The target is a DUF3310 domain-containing protein from Spartinivicinus.

Target sequence: FLCDIYYWRYYLFNCNSGEERSLNFNIGDVVAPKDSYFDNAYREGITPSLHRNRVYKVADTSPRAVHLEGEGIYFSGHFETISENTSSEATVEKAIQYKFNEPDYFKELEQYVDSTYSQHYASKGVQTAELIFADAQRGLHYTLSNIVKYADRFGKKDGKNRQDLLKIAHYTIHALHCLDKLEDNNG

Starting minibinder sequence: MSKEEAERILREVAEEVARNSKSLAEARKKYLDAMVKVADALGLSEFQLEAIAAQYEPIVEKYRQ

A model of the two together, with the target as the first chain:
């Protein structure tokens, strides 16, 4: 391996590589981290410095990297464009400063929900849920009743069971689905 | 080995661009480009290089101070 600093100074500052790479992003673009950014950071055992539900503004570019306003420099392959810069208005979405580790719990809930689908392709559970939710009013009452059931059960039979809280959150998602469906049918 | 080499190179680049660039914007761009070139040469993961580059970015931001 060559550790010659004179080589690196020559390479970094004097070689115009003729590298006219297509830039993936323009200054002022609004970008979001791809799911792969988070998955790969987790695989490497690294806490990602960016947030899954936040967008970032590009302050500067190079062929393979960007400077994100207020955050630092990152390889551009991590990002997808949400909004291209338009000349008339700077639409900057404020960074959300979560206080209760909400992104971690969003991820845990997402993984829990995904697991119910991978198990249910060999089971009747998803089919039963589809039958119950086909009537939006029945589905709404069913999901709300189960939220009450698991909230009442928490801390009793099996102690402070984390799964009961995840079930409550999952039923809340189903209740939102049924509520939207009910409003569509009645409206 | 490769991590220590990247740390040395990016520190030295940060010091050079902070001193010798025509503007802070030019210093920042040269430093950004240097991170990319180091990645190509040393085979470190993008996450490792981002962390190392972040360590010396304050040197660039003190441009000609």
């Amino acid at each position: 391996f060559l550790c010659d600093i004179y080589y690196w100074r020559y390479y970094l500052f004097n070689c115009n590589s003729g590298e006219e790479r297509s830039l993936n992003f323009n200054i002022g673009d609004v970008v979001a981290p791809k799911d792969s950014y988070f998955d790969n950071a987790y695989r490497e055992g690294i806490t990602p410095s960016l947030h899954r539900n936040r967008v970032y503004k590009v302050a500067d570019t190079s062929p393979r990297a960007v400077h994100l306003e207020g955050e630092g420099i990152y390889f551009s392959g991590h990002f997808e464009t949400i909004s291209e810069n338009t000349s008339s208005e700077a639409t900057v979405e404020k960074a959300i400063q979560y206080k209760f580790n909400e992104p971690d719990y969003f991820k845990e809930l997402e993984q829990y929900v995904d697991s119910t689908y991978s198990q249910h392709y060999a089971s009747k559970g998803v089919q039963t849920a589809e039958l119950i939710f086909a009537d939006a009013q029945r589905g709404l009452h069913y999901t709300l009743s189960n939220i009450v059931k698991y909230a009442d059960r928490f801390g009793k039979k099996d102690g402070k069971n984390r799964q009961d809280l995840l079930k409550i959150a999952h039923y809340t998602i189903h209740a939102l689905h049924c509520l939207d469906k009910l409003e569509d049918n009645n409206g | 080995m490769s991590k220590e080499e990247a740390e040395r190179i990016l520190r030295e680049v940060a010091e050079e661009v902070a001193r010798n660039s025509k503007s802070l914007a030019e210093a920042r761009k040269k430093y950004l480009d240097a991170m990319v070139k180091v990645a190509d040469a040393l085979g470190l993961s993008e996450f490792q290089l981002e962390a190392i580059a972040a360590q010396y970015e304050p040197i660039v931001e003190k441009y000609r101070q």

All structures here were predicted, and each edit's effect was judged by comparing computed interfaces, with nothing measured in the laboratory.

## Variant 1: L32F

L32F enlarged a leucine in the binder's second helix that lay against target residues T61, S62, A65, V66 and I73. The variant was a poorer predicted binder than the starting design, which remained the running best. Phenylalanine also reached target D60 and H67, but binder A53 lost contact with target I73. The ring may have been too bulky to let the neighboring helix settle.

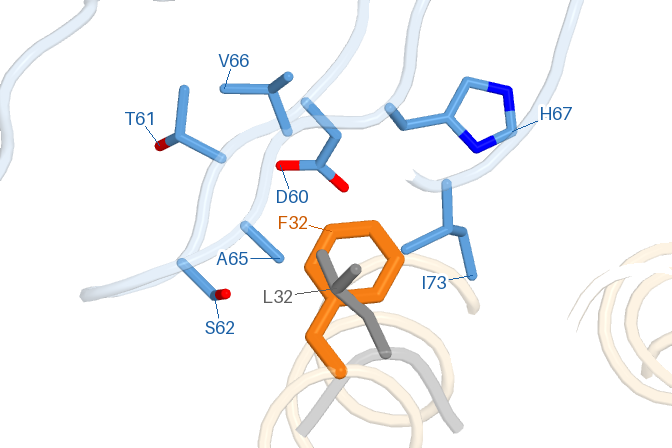
L32F beside target D60, T61, S62, A65, V66, H67 and I73, with the old side chain gray, the new one orange and target residues blue. In every panel, a dashed line is a polar contact in that particular model; the text counts only contacts that most of the models share.

## Variant 2: A39G

In the binder's second helix, A39G removed a methyl group that touched target F75. Predicted binding was about unchanged, and the edit was dropped. Glycine made no lasting contact, and binder V13 parted from target F13, suggesting that neither contact contributed much.

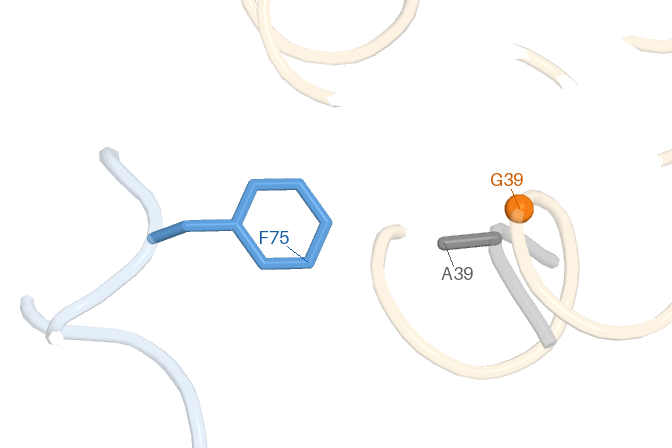
A39G beside target F75.

## Variant 3: K29H

Binder K29, in the second helix, formed a salt bridge with target D60 and a hydrogen bond to the backbone of target T61. K29H was predicted to improve binding and became the running best. Histidine rested against target D60 and hydrogen-bonded to it, to R21 and to the G18 backbone. Binder V13 shifted from target F13 to L12, and binder M35 gained target Y74. A compact polar ring may suit this spot better than a flexible charged chain.

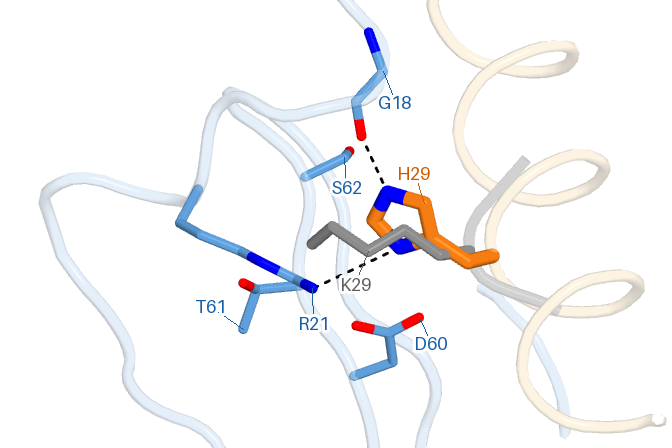
K29H with target G18, R21, D60, T61 and S62.

## Variant 4: M35G

M35G removed a side chain from the binder's second helix that lay across target I73, Y74 and F75. The variant scored above the running best and replaced it, carrying K29H along. Glycine only grazed target I73, but binder R28 gained contacts with target A59 and H67, and binder V36 with target F75. Some contacts disappeared, including binder H29's bond to target R21. Removing bulk possibly let the helix seat more favorably, despite glycine's usual cost to helix stability.

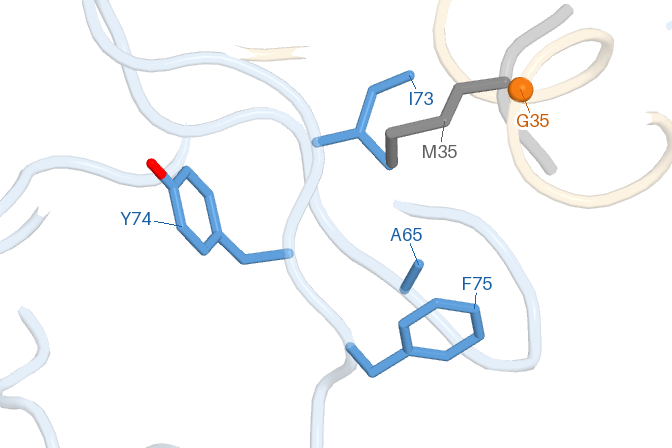
M35G with target A65, I73, Y74 and F75.

## Variant 5: R28N

R28N shortened an arginine in the binder's second helix that leaned on target A59 and H67, with a backbone hydrogen bond to the latter. It scored far below the running best and was discarded. The binder could no longer be placed reliably on the target. Asparagine may lack the necessary reach, and it also favors helices less.

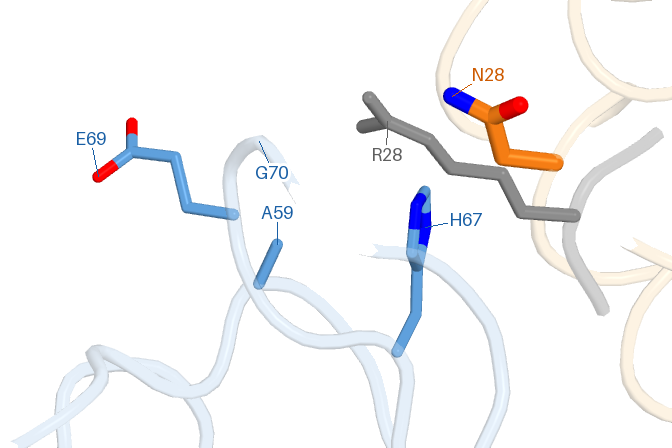
R28N near target A59, H67, E69 and G70.

## Variant 6: F47D

Binder F47, in the third helix, nestled among target Y37, N40, A41, E44, I46 and H78. F47D gave a far poorer predicted binder and was set aside. No dependable arrangement of the complex emerged. Aspartate would probably leave this pocket underfilled while bringing a negative charge close to target E44.

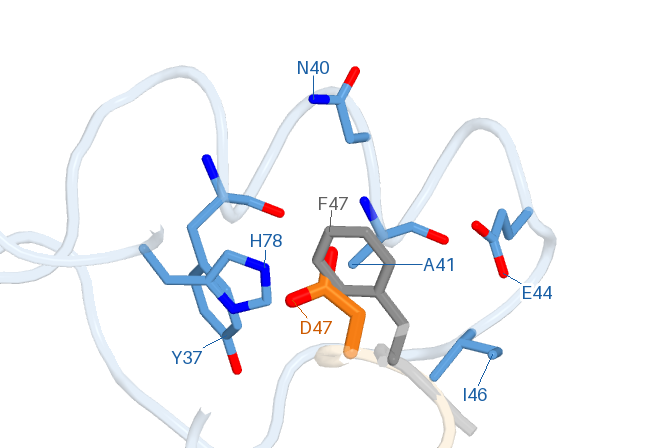
F47D overlaid on the earlier design's pose, with target Y37, N40, A41, E44, I46 and H78.

## Variant 7: G35V

G35V added a branched side chain where the binder's glycine just brushed target I73. The variant was expected to be a weaker binder than the running best, so glycine stayed. Valine touched target I73 and F75, and gains elsewhere included a salt bridge from binder E46 to target R64. However, the contacts that binder R28 and V36 had gained with M35G vanished. Both valine and methionine seem to obstruct the seating that glycine allows.

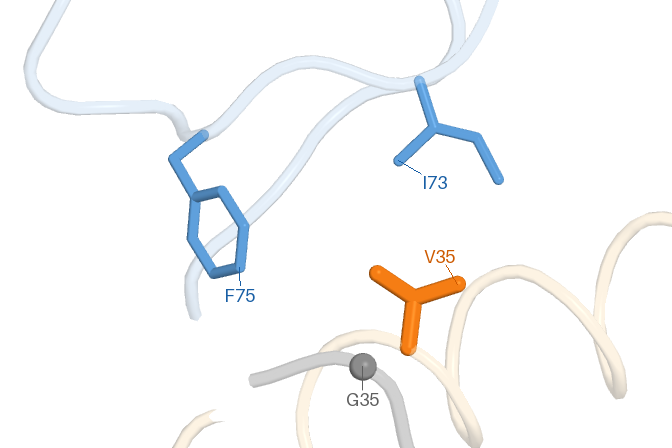
G35V beside target I73 and F75.

## Variant 8: E57Q

Binder E57, in the third helix, hydrogen-bonded to target H67 and lay against it and G70, E71 and G72. E57Q was predicted to impair binding and was not kept. Glutamine touched only target H67 and G72, without the hydrogen bond, and binder R28 lost its hold on target A59 and H67. The carboxylate may help organize this whole patch.

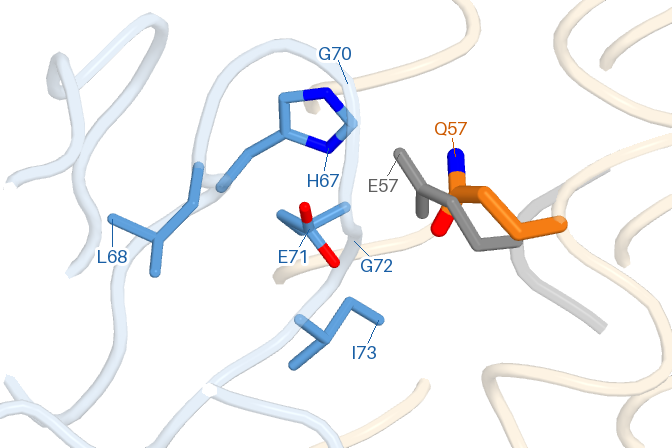
E57Q with target H67, L68, G70, E71, G72 and I73.

## Variant 9: L32A

L32A trimmed the binder leucine that by now touched target D60, T61, S62, A65, V66 and I73. The variant scored far below the running best, and leucine stayed. Alanine retained only target I73, while binder R28 and H29 also lost packing. Together with L32F, this suggests a site sized for a medium hydrophobic side chain.

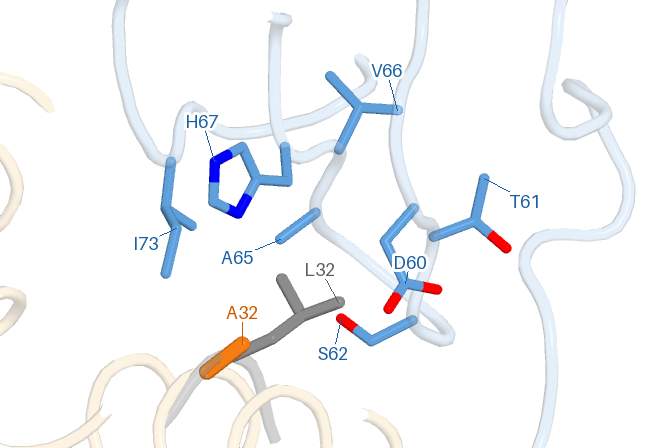
L32A among target D60, T61, S62, A65, V66, H67 and I73.

## Variant 10: I9L

In the binder's first helix, I9L reshaped a side chain that touched target C3 and W8. It scored about level with the running best and was not adopted. Leucine kept only W8; binder V38 lost that same target residue, while binder D33 gained a hydrogen bond to target S17. These small changes may have offset one another.

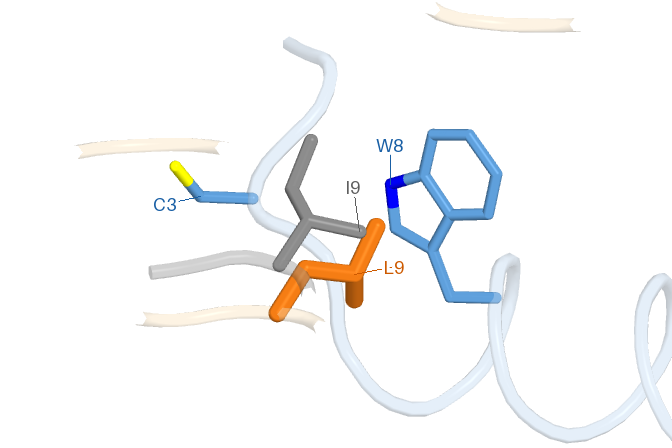
I9L beside target C3 and W8.

## Variant 11: E5D

E5D shortened a glutamate in the binder's first helix that scarcely reached target C3. Predicted binding stayed much the same, and the running best stood. Aspartate found no consistent partner, as seems natural at the fringe of an interface.

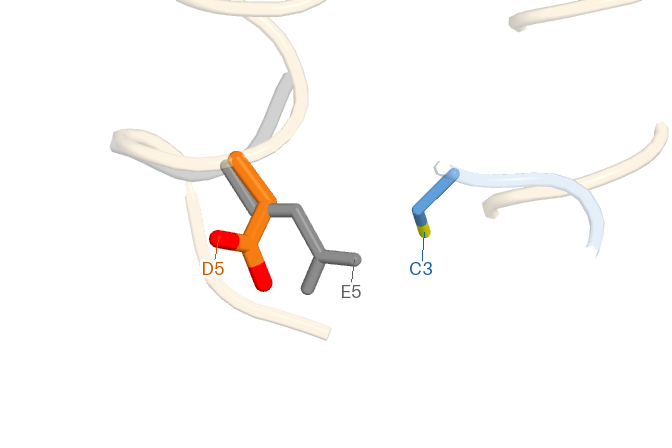
E5D near target C3.

## Variant 12: R28L

R28L put a branched hydrophobic residue in place of the binder arginine that contacted target A59 and H67. The result was a far poorer predicted binder and was discarded. Its position on the target was uncertain. Leucine favors helices, so low helix propensity alone is unlikely to explain the losses at this position.

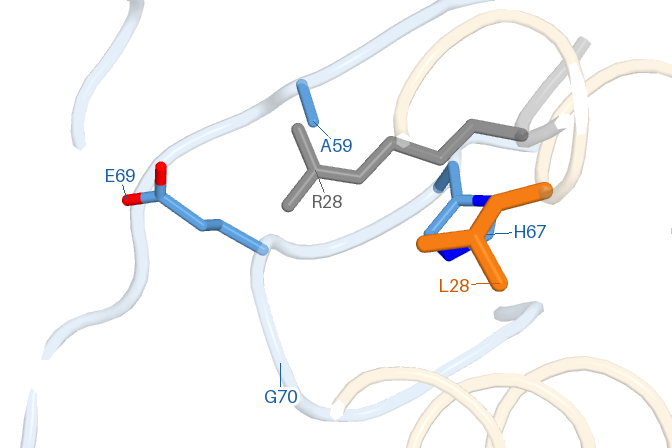
R28L overlaid on the earlier design's pose, with target A59, H67, E69 and G70.

## Variant 13: R28M

R28M exchanged the same binder arginine, beside target A59 and H67, for a long, unbranched, neutral side chain. This was predicted to impair binding severely, so arginine remained. Modelling yielded no trustworthy complex. All the replacements tried here lacked arginine's charged guanidinium group, suggesting that its charge, hydrogen bonding or full length matters.

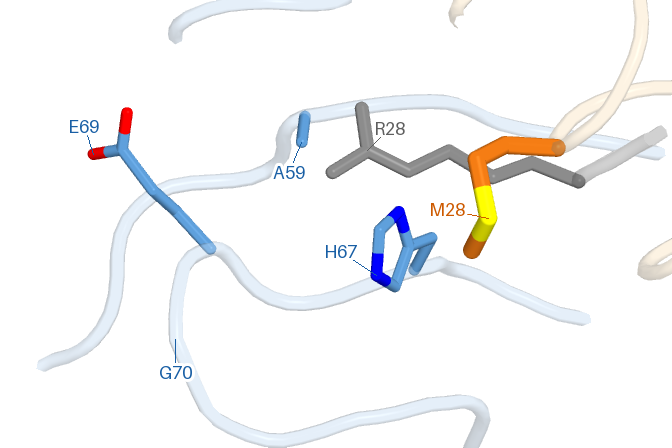
R28M near target A59, H67, E69 and G70.

## Variant 14: H29K

H29K restored the binder's original lysine, now alongside G35, replacing a histidine that touched and hydrogen-bonded to target D60. The variant was expected to be a much weaker binder, and histidine was retained. Lysine lay against target D60 and bonded to the T61 backbone, but its earlier salt bridge did not return. Binder K37 gained bonds to the backbone of target L12 and C15, which apparently could not compensate for losing histidine's bond.

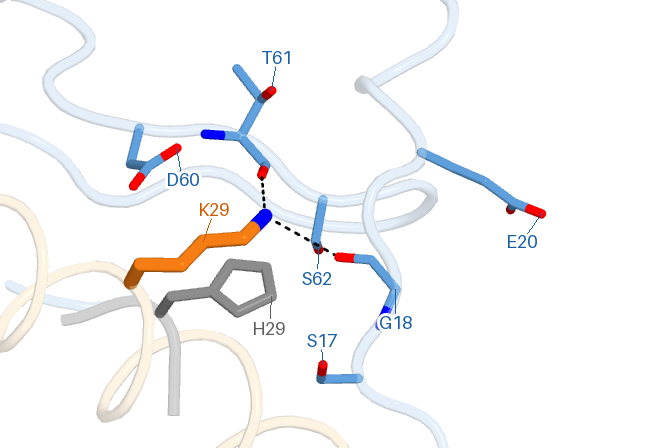
H29K with target S17, G18, E20, D60, T61 and S62.

## Variant 15: N20M

N20M replaced an asparagine in the binder's first helix that had no persistent target contact. It scored far below the running best and was dropped. No reliable binding arrangement was found, and the contacts do not explain why. One possibility is that asparagine supports the binder's own fold.

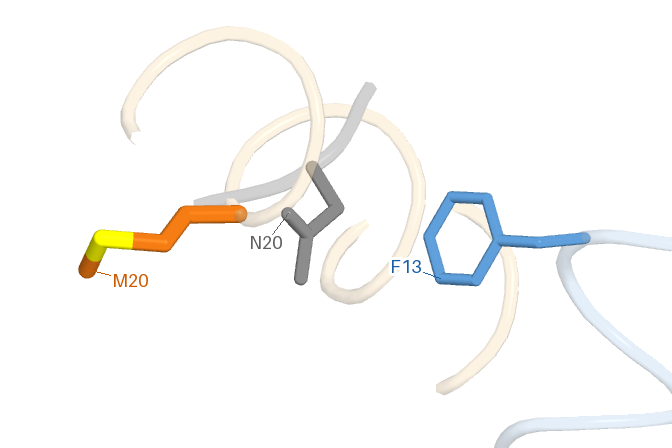
N20M overlaid on the earlier design's pose, with target F13.

## Variant 16: E26D

E26D shortened a glutamate in the binder's second helix that had no regular partner on the target. Predicted binding was essentially unaltered, and the edit was not carried forward. Aspartate likewise made no stable contact, and keeping the charge probably left the surroundings undisturbed.

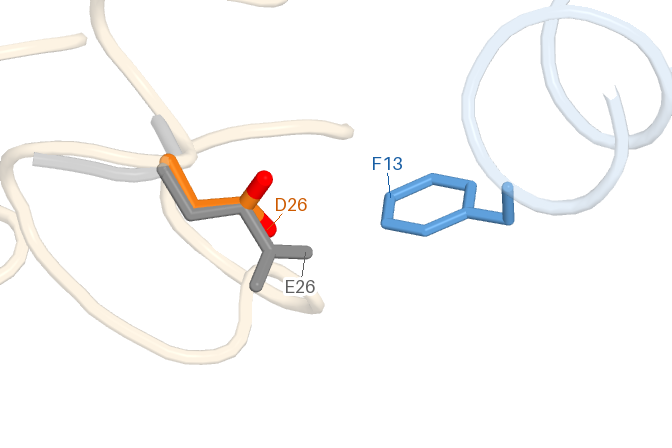
E26D with target F13.

## Variant 17: S45K

Binder S45, in the loop before the third helix, hydrogen-bonded to target E44. S45K produced a far poorer predicted binder and was set aside. Lysine formed a salt bridge with target E44, but binder V36, E46 and Q48 lost their respective contacts with target F75, H78 and I46. Accommodating the longer side chain may have cost more than the charge pair returned.

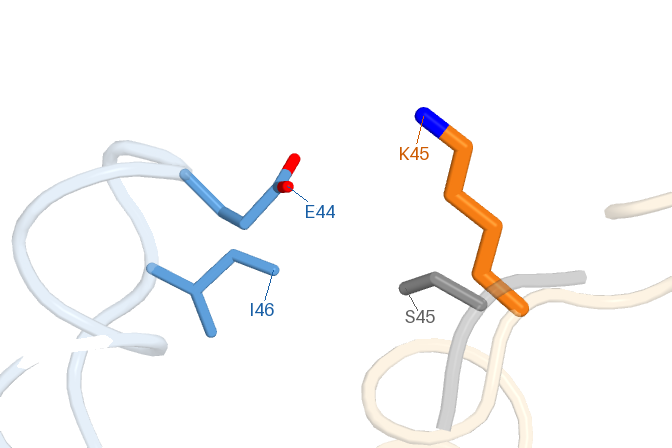
S45K beside target E44 and I46.

## Variant 18: E50Q

In the binder's third helix, E50 rested against target Y74 and F75 and hydrogen-bonded to target H78 and the F75 backbone. E50Q scored far below the running best and was not kept. The binder's placement became uncertain. Glutamine is similar in size, so the negative charge, or having both oxygens available to accept hydrogen bonds, probably matters.

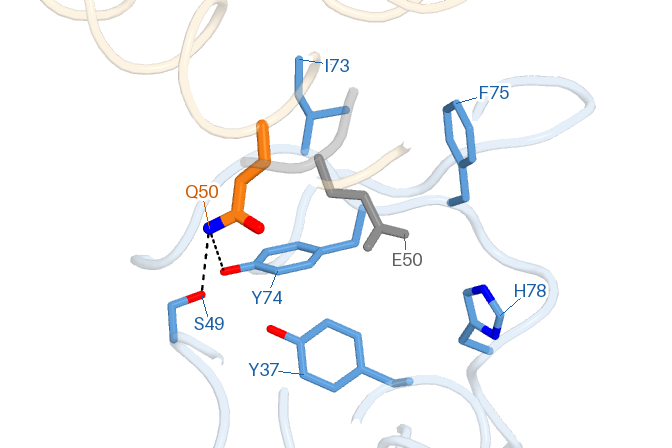
E50Q with target Y37, S49, I73, Y74, F75 and H78.

## What the target wants

The best design overall was variant 4, combining K29H and M35G, a far better predicted binder than the start.

Final sequence: MSKEEAERILREVAEEVARNSKSLAEARHKYLDAGVKVADALGLSEFQLEAIAAQYEPIVEKYRQ

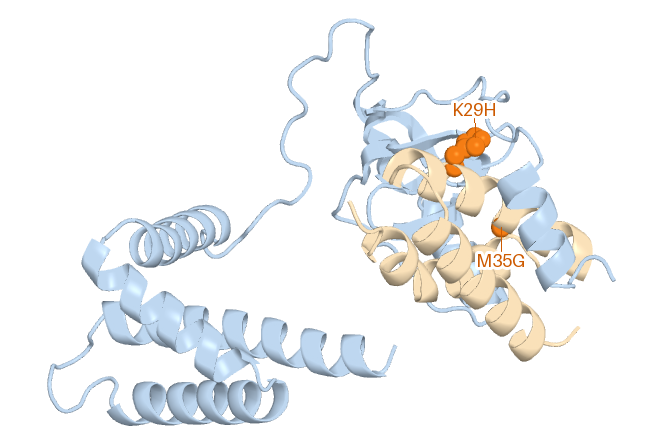
The final complex, with the target pale blue, the binder pale orange and the changed residues, K29H and M35G, as orange spheres.

The predictions favor an interface carried mainly by the binder's second and third helices. Along the target strands spanning A59 to F75, they favor binder arginine at 28, histidine at 29 for hydrogen bonding, a medium hydrophobic leucine at 32, and glycine at 35, apparently to leave room. In the third helix, they favor aromatic F47 in the pocket around target Y37 and I46, and glutamates at 50 and 57 facing target H78 and H67. Small, polar serine is preferred at binder position 45, and asparagine at 20 despite its lack of steady contact. Conservative edits at binder positions 5, 9, 26 and 39 made little predicted difference.

The predictions argue against neutralizing binder R28, E50 or E57, resizing L32, putting a small acid at 47, or adding bulk at 35 or 45. A new contact at the edited position was a poor guide to predicted binding when neighboring contacts were lost along the way.